# Worked example: paired changes in a helical minibinder against a DUF2294 family protein

The target is a DUF2294 family protein from a candidate division KSB1 bacterium, and the binder is an 84-residue minibinder.

Target sequence: MLAFFFDPAEWSAEMSNSKTNLEQKISALVADFLEQQLGEHAGSVETFLSGNLATVYARDCFSPGEQALASNETDWRLFHQFKSQQFDSVKFLLKERLEEITGCEVCDIVSAIGPNGMRFEVFTLKKNIDN

Starting binder sequence: MKLLERFKFDEKARKLFQKYIKRLEKRYAKKDITARDVLEEFFELKDALKKKDPDSKEFLFVVSLFFSQFIKQVLAEELAKKKQ

Predicted starting complex, target first:
């Protein structure tokens, strides 16, 4: 083995970290997207890659006042509808950014908003990226 | 405001948006508005815009951003009052 061209320990560490690096990049992208496009400051964003799926979990996306709307079913229903429609109107931008960072076509985005101030975003990719 | 300059493609939609915003601002100044009121006004405006220009996706998104800020402001004040 040519040591100065290839370090087995460094190569092995780099290969095992490539999935984690991509997960962190996707999390940062989604956090930035939520902030820049929607004015939402998520408390945390995590991403899990498995095969051709990227699952993103964002917590604490809404202000305390907005979160308090969950105490009334009618208020929450209106707010949920508003936020869902708002996200849907810019979902194509998120798709484009994800395709740039992954180098892979995003075939579908499934979105959910929970009453506890969380967002789930599941992206289906055209090929596996969890090598 | 710069939002009005960004709506250069449809004067009818811009005027309708201005009408709703003026109405909301008057109610806000009188302290006569809730987050539910703002949300209901948004959906009424959305339906009215849909009849006049159903393909104005950019405009509706920009409108929704304004309403998001207005809702946050109303709720922040409601929360501050409860803590006193």
């Amino acid at each position: 083995m040519l040591a100065f061209f290839f370090d087995p320990a460094e190569w092995s560490a780099e290969m095992s970290n490539s999935k984690t690096n991509l997960e962190q990049k996707i999390s940062a992208l989604v956090a930035d997207f939520l902030e820049q496009q929607l004015g939402e400051h998520a408390g945390s964003v995590e991403t899990f890659l498995s095969g051709n799926l990227a699952t993103v979990y964002a917590r604490d996306c809404f202000s305390p006042g907005e979160q308090a709307l969950a105490s009334n079913e009618t208020d929450w229903r209106l707010f949920h509808q508003f936020k869902s429609q708002q996200f849907d109107s810019v979902k194509f931008l998120l798709k484009e950014r994800l395709e740039e960072i992954t180098g892979c076509e995003v075939c579908d985005i499934v979105s959910a908003i929970g009453p506890n101030g969380m967002r789930f975003e599941v992206f289906t990719l055209k090929k596996n990226i969890d090598n | 405001m710069k939002l009005l300059e960004r709506f250069k493609f449809d004067e009818k939609a811009r005027k309708l948006f201005q009408k709703y915003i003026k109405r909301l601002e008057k109610r806000y100044a009188k302290k006569d508005i809730t987050a539910r009121d703002v949300l209901e006004e948004f959906f009424e405006l959305k339906d009215a815009l849909k009849k006049k220009d159903p393909d104005s996706k950019e405009f509706l998104f920009v409108v929704s951003l304004f309403f998001s800020q207005f809702i946050k402001q109303v709720l922040a004040e409601e929360l501050a009052k409860k803590k006193q």

The target site was mostly helical. It offered oily side chains (L38, L69, L78, F79, F82, V90), glutamines (Q37, Q81, Q85, Q86), acidic E66 and D75, and basic K83. Loop residues G39, S63 and N72 lay among them.

The binder met this surface with its third and fourth helices. On helix 3, R36 paired with D75, L39 and F43 lay against L78 and F82, and F42 also met F82. On helix 4, F61 sat among L38, Q86, S89 and V90, while F67, S68 and I71 lined F82. K72 and L75 reached the region around G39, G65, E66 and L69.

Structures and outcomes alike were computed: a structure prediction model's interface score, not a laboratory assay, decided how each variant fared. Each variant was built on the reference, the best design so far, and replaced it only if predicted to be better.

## A35->L and S64->F

A35, on helix 3, made only slight contact with target L69. S64, on helix 4, packed against F82 and Q86 and hydrogen-bonded to Q86 through both its side chain and its backbone. The variant was a far poorer predicted binder, and the reference stayed. The model could not place it confidently, so no new contacts can be read. One likely factor is that F64 cannot make the side-chain hydrogen bond that S64 made.

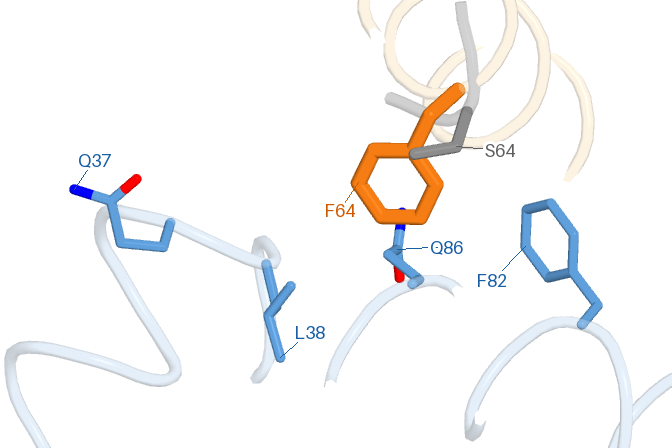
S64->F laid onto the earlier design's pose, with the old side chain in gray, the new one in orange and target residues Q37, L38, F82 and Q86 in blue. Throughout, dashed lines are the polar contacts of just the one model drawn; the text goes by what most predictions agree on, which may be fewer bonds.

## E40->D and F42->L

Both positions lie on helix 3. E40 just grazed target L78, while F42 packed on F82. The predicted effect was strongly negative, so the reference was kept. No reliable pose emerged. L42 is oily but lacks an aromatic ring, which may have made it a weaker partner for F82; the part played by D40 is unclear.

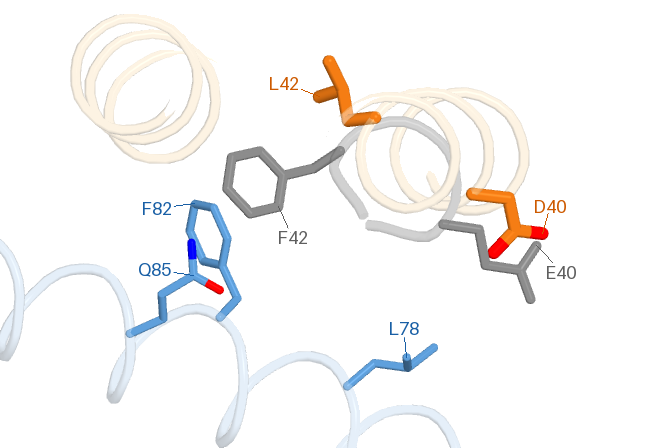
F42->L and E40->D laid onto the earlier design's pose, near target residues L78, F82 and Q85.

## R36->N and I71->L

R36 formed a salt bridge with target D75, hydrogen-bonded to N72 and packed on T74 and D75. I71, on helix 4, packed on F82. Predicted affinity was much lower, and the reference did not change. N36 kept only faint contact with D75 and L78, while L71 packed on F79 instead of F82. The loss of positive charge beside D75 probably hurt, although the shift at position 71 may have contributed.

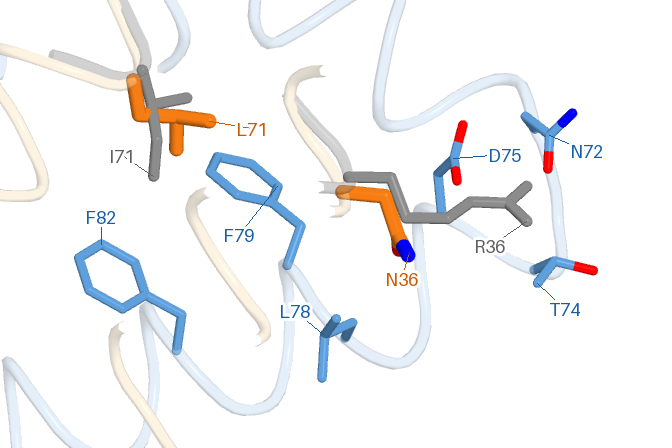
R36->N and I71->L, with target residues N72, T74, D75, L78, F79 and F82.

## K46->A and L75->A

K46, near the end of helix 3, packed on target Q85. L75, on helix 4, packed on G65, E66 and L69. This variant came out far behind in the prediction and was not carried forward. Its pose was too uncertain to interpret. Both changes removed side-chain bulk, but nothing here shows which one mattered.

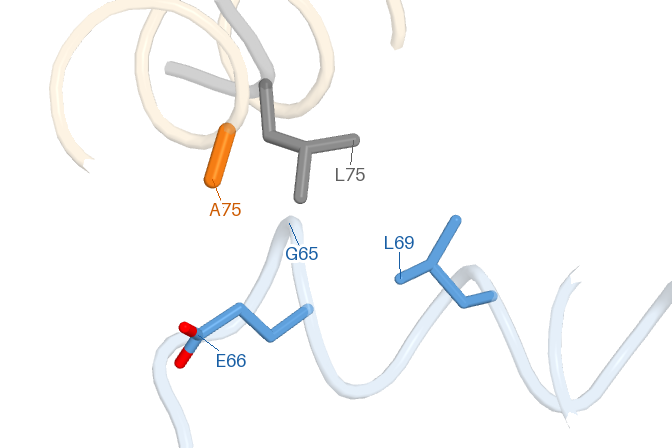
L75->A laid onto the earlier design's pose, near target residues G65, E66 and L69.

## L60->N and K72->R

L60 had slight contact with target Q85. K72 hydrogen-bonded to the backbone of G39 and packed on E66. The pair was predicted to be very harmful, leaving the reference in place. R72 kept both of K72's contacts and added a salt bridge with E66, but it also came close to K83, which carries the same charge. N60 had no steady contact. Elsewhere, R36 lost its hydrogen bond to N72, and F61 gave up L38 and Q86 while gaining Q37; K57 gained F92. Repulsion from K83 may have offset the new salt bridge, though N60 could also be to blame.

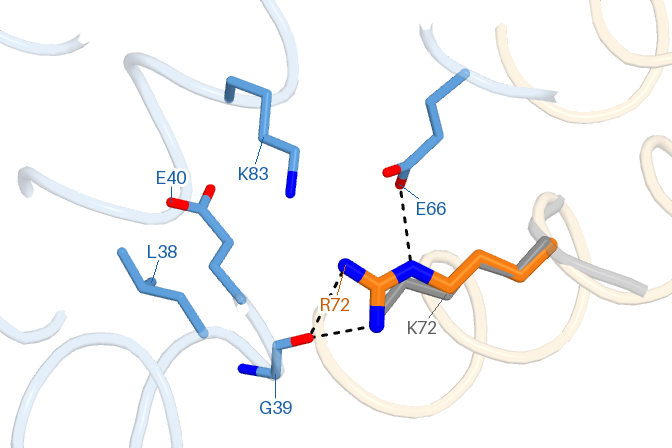
K72->R, with target residues L38, G39, E40, E66 and K83.

## R36->K and F43->V

R36 made the salt bridge and hydrogen bond described above. F43, also on helix 3, packed on target L78, Q81 and F82. The variant was a much poorer predicted binder, and the reference held. Again the model settled on no trustworthy pose. K36 retained the positive charge, so loss of charge cannot explain the result. V43, smaller and not aromatic, probably offered less to the oily surface, but the two changes were not separated.

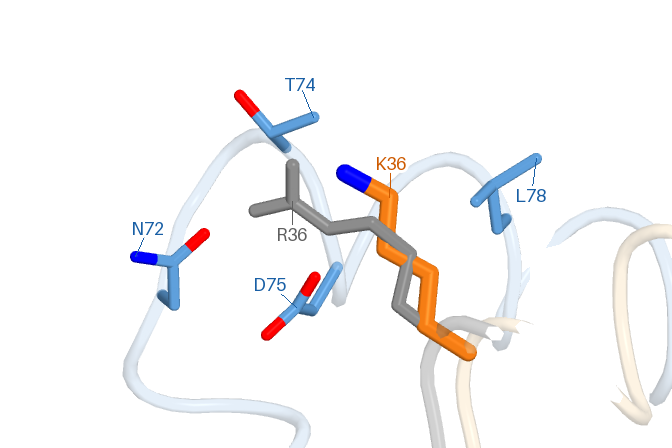
R36->K, with target residues N72, T74, D75 and L78.

## L65->N and K72->Y

L65, on helix 4, lightly touched target Q37 and Q86, and K72 held the backbone of G39 and packed on E66. In the prediction this variant fell far behind, so the next one started from the same reference. Its contacts could not be assigned with confidence. Y72 lacks the positive charge that suited acidic E66, a plausible cause, while N65 placed a polar group where an oily one had been.

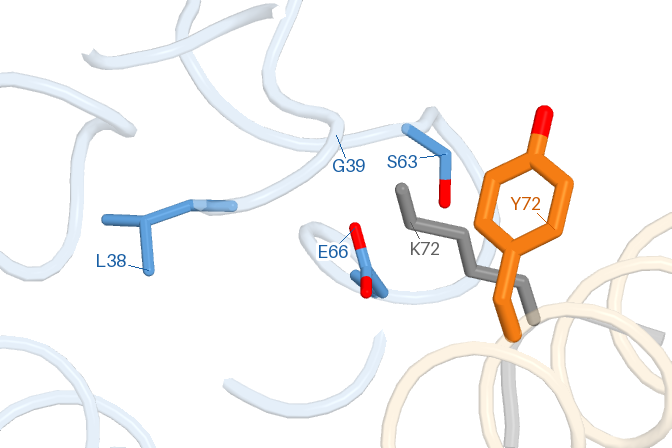
K72->Y laid onto the earlier design's pose, near target residues L38, G39, S63 and E66.

## F42->W and S64->M

F42 packed on target F82, and S64 packed on F82 and Q86 with its hydrogen bonds to Q86. The predicted effect was negative, and large; the reference remained. The interface was not confidently modelled. W42 is aromatic but bulkier than F, and M64 cannot replace the serine side chain's hydrogen bond. Either could have contributed.

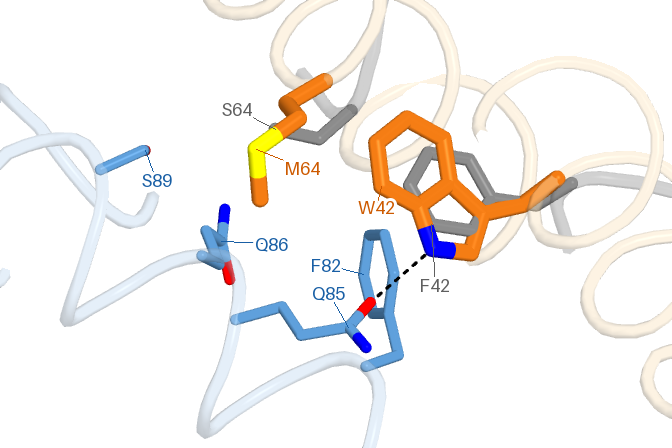
S64->M and F42->W, with target residues F82, Q85, Q86 and S89.

## A35->E and F42->W

A35 was in slight contact with target L69, and F42 packed on F82. Predicted affinity dropped sharply, and the variant was set aside. No dependable pose was available. E35 would have brought a charge close to oily L69, a likely penalty, but the larger W42 may have done equal damage.

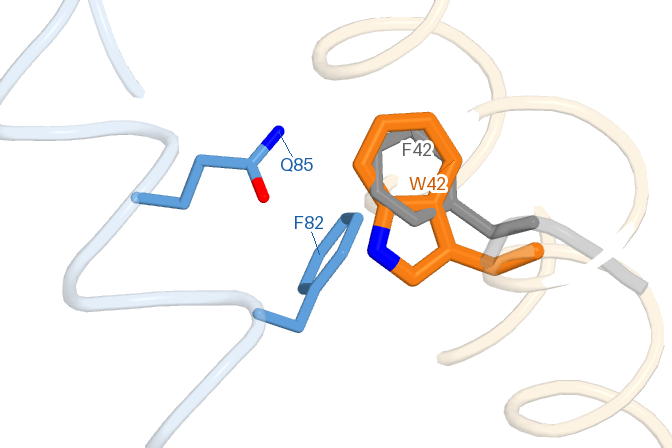
F42->W laid onto the earlier design's pose, near target residues F82 and Q85.

## K46->E and L60->I

K46 packed on target Q85, and L60 only brushed that same residue. This variant came out ahead in the prediction and became the new reference, carrying E46 and I60. E46 hydrogen-bonded to Q85, while I60 had no steady target contact. The new polar contact may have helped, but the contacts alone do not show which change brought the gain.

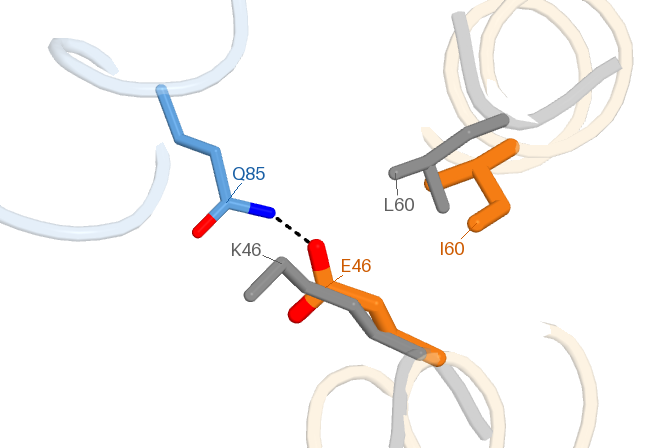
K46->E and L60->I, with target residue Q85.

## I71->V and K72->F

I71 packed on target F82, and its neighbor K72 bonded to the backbone of G39 and packed on E66. The pair was predicted to be severely harmful, and the reference with E46 and I60 stayed. V71 lost steady contact with the target, F72 packed on S63 instead, and R36 lost its hydrogen bond to N72. A smaller side chain at 71 and a missing positive charge at 72 are both reasonable suspects.

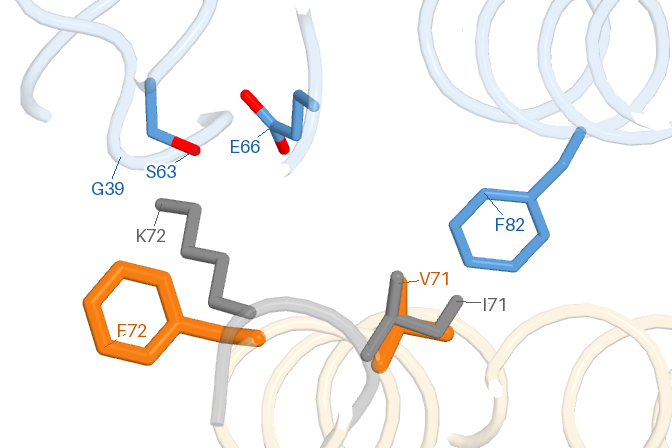
K72->F and I71->V, with target residues G39, S63, E66 and F82.

## E46->P and L75->I

E46 hydrogen-bonded to target Q85, and L75 packed on G65, E66 and L69. The result was a far poorer predicted binder, so neither change was kept. The model gave no firm placement. Proline tends to disrupt helices, and position 46 lies in helix 3, which makes P46 a likely contributor; the effect of I75 remains unknown.

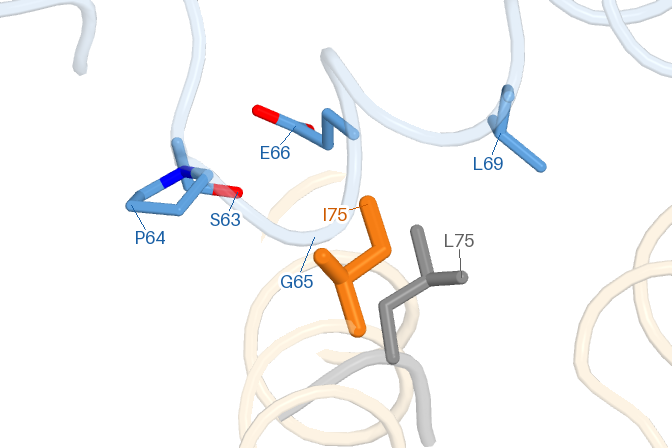
L75->I laid onto the earlier design's pose, near target residues S63, P64, G65, E66 and L69.

## F42->Y and E46->A

F42 packed on target F82, and E46 hydrogen-bonded to Q85. Together the changes were predicted to be harmless, with no meaningful difference, and the reference was retained. Y42 still packed on F82, whereas A46 had no steady contact. Keeping an aromatic ring of similar size probably preserved the packing at 42. The hydrogen bond from E46 appeared dispensable, unless Y42 made up for its loss.

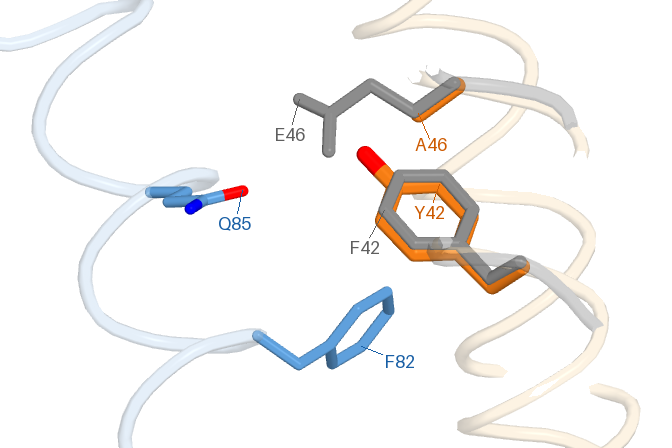
F42->Y and E46->A, with target residues F82 and Q85.

## R36->N and F42->V

R36 made a salt bridge with target D75, a hydrogen bond to N72 and packing on T74, and F42 packed on F82. The variant landed far behind in the prediction, leaving the reference as it was. No confident contacts could be read. N36 lacks the charge to pair with D75, and V42 lacks an aromatic ring to set against F82; the loss may reflect either or both.

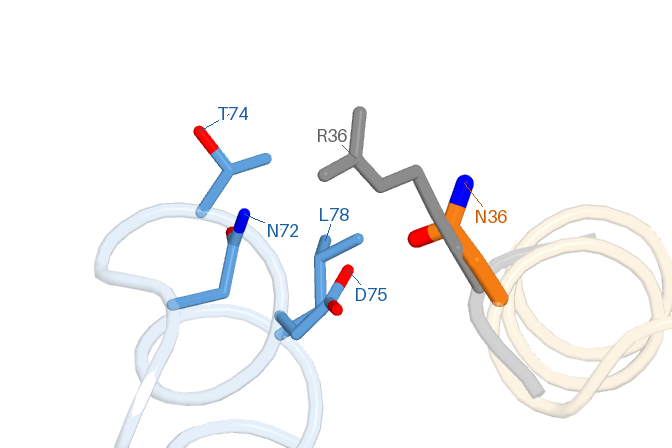
R36->N laid onto the earlier design's pose, near target residues N72, T74, D75 and L78.

## F66->V and L75->A

F66, on helix 4, had no steady target contact. L75 packed on target G65, E66 and L69. The variant was a better predicted binder and became the reference, now with E46, I60, V66 and A75. A75 touched only G65, and V66 still touched nothing steadily. Elsewhere, A35 packed on L69, R36 packed on D75, and I71 added F79. The smaller A75 may have made room for some of these contacts, but an indirect effect of V66 cannot be excluded.

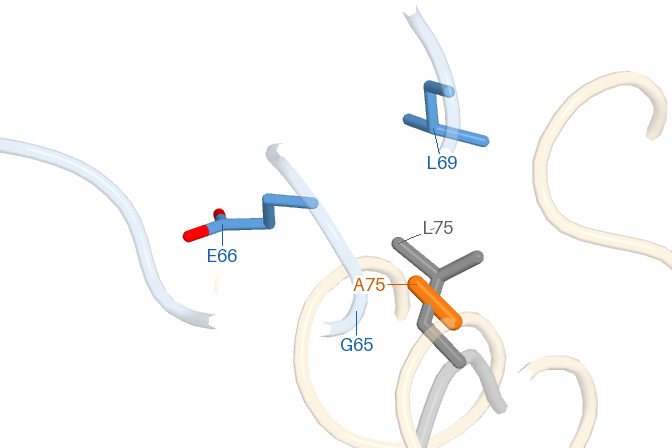
L75->A, with target residues G65, E66 and L69.

## A35->G and L79->F

In the new reference, A35 packed on target L69, and L79, late in helix 4, packed on P64 and G65. The predicted effect was strongly negative, and the reference stood. The binder's pose shifted, and neither G35 nor F79 of the binder kept a steady contact. R36 also lost its hydrogen bond to N72, and I71 lost target F79. The larger F79 may have fitted poorly, but G35 also removed a small oily contact.

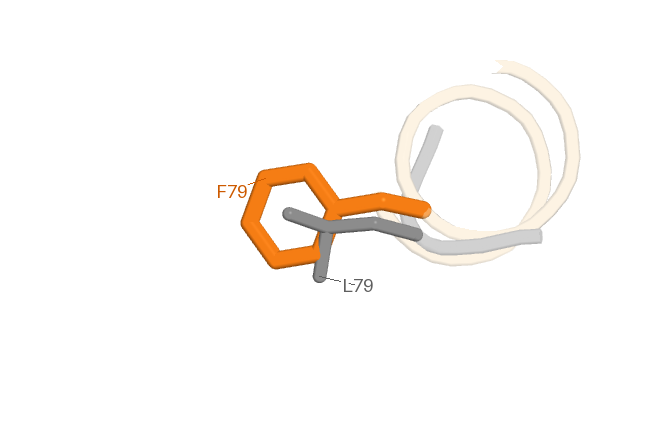
L79->F, with the old binder laid onto the new pose and no target residue close enough to be drawn.

## K12->L and F61->H

K12, on helix 2, had no steady target contact. F61, on helix 4, packed on target L38, Q86, S89 and V90. Predicted affinity was far lower, and the variant was not adopted. The pose was not reliable. H61 is more polar than F, probably a poorer match for L38 and V90, although the effect of L12 was not isolated.

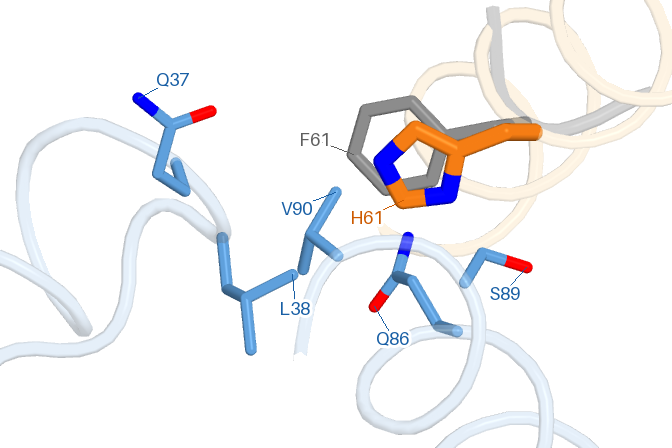
F61->H laid onto the earlier design's pose, near target residues Q37, L38, Q86, S89 and V90.

## F61->N and F67->V

F61 packed on the same four target residues, and F67, also on helix 4, packed on F82. This was another far poorer predicted binder, and the reference carried on. N61 made a hydrogen bond to S89 but lost the packing, while V67 still touched F82. One polar contact probably did not repay the lost oily surface at 61, though the smaller V67 may have added to the harm.

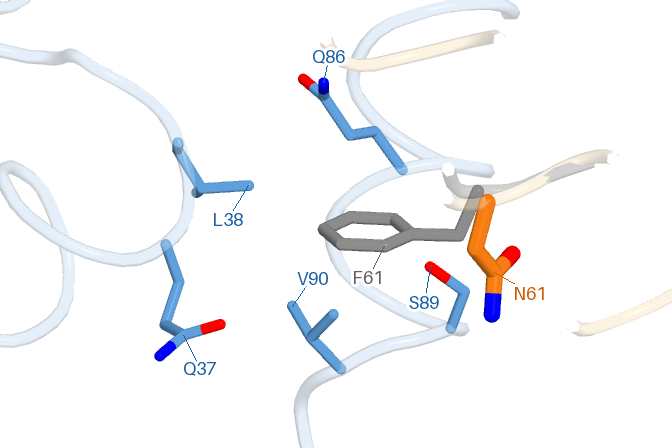
F61->N, with target residues Q37, L38, Q86, S89 and V90.

## K12->E and Q73->A

K12, on helix 2, and Q73, on helix 4, both lacked steady target contact. The prediction showed essentially no change, so the reference was kept. E12 and A73 made no steady contact either, which fits positions that contribute little directly to the interface.

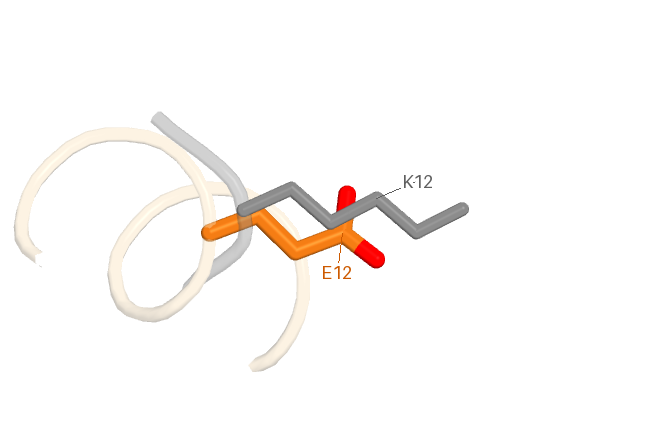
K12->E, with no target residue close enough to be drawn.

## The best design

The best design was the variant that introduced F66->V and L75->A on top of K46->E and L60->I. Its predicted interface was confident, and it ranked far better than the starting design.

Final binder sequence: MKLLERFKFDEKARKLFQKYIKRLEKRYAKKDITARDVLEEFFELEDALKKKDPDSKEFIFVVSLVFSQFIKQVAAEELAKKKQ

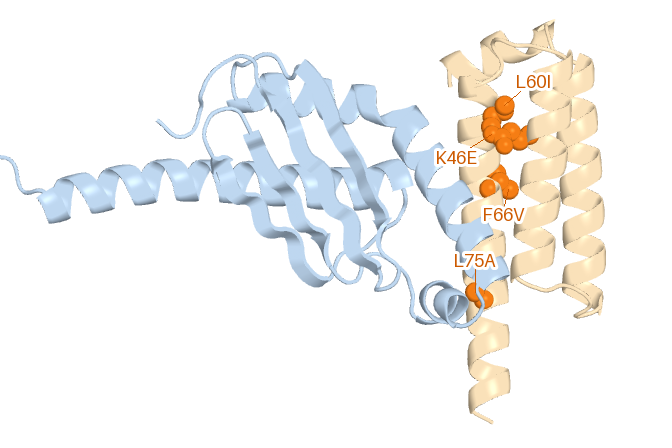
The whole final complex, with the target in pale blue, the binder in pale orange and the side chains that differ from the start shown as orange spheres.

## What this target wants from a binder

The predictions favor an oily, partly aromatic face centered on target F82. Position 42 wants a ring of the right size: F and Y were both tolerated, while the variants carrying L, V or W fared far worse, always alongside another change. F43 and F61 are best kept, since V at 43 and H or N at 61 appeared only in much poorer variants. L39 and F67 belong to the same face, but L39 was never tested and F67 was not tested alone.

Around that face, the predictions favor specific polar partners. R36 suits D75 and N72; variants with N or even K there did badly, so positive charge alone may not be enough. K72 suits E66 and the backbone of G39, and R, Y and F all appeared in far poorer variants. S64 is best left small and able to hydrogen-bond to Q86, as F and M both came with large predicted losses.

Near L69 and G65, small side chains look suitable. A35 is the safest choice, since L, E and G all came with losses. A75 belongs to the best design, yet the same change failed beside K46->A in the starting design, so its value may depend on context. I71 and L79 are also best retained, with less certainty about each alone.

Position 46 is more forgiving: E and A scored alike in the later comparison, but P is best avoided within the helix. Positions 12 and 73 seem free to vary, at least to E and A respectively. Every one of these lessons comes from paired changes, so each is a prediction to test singly, not a settled rule.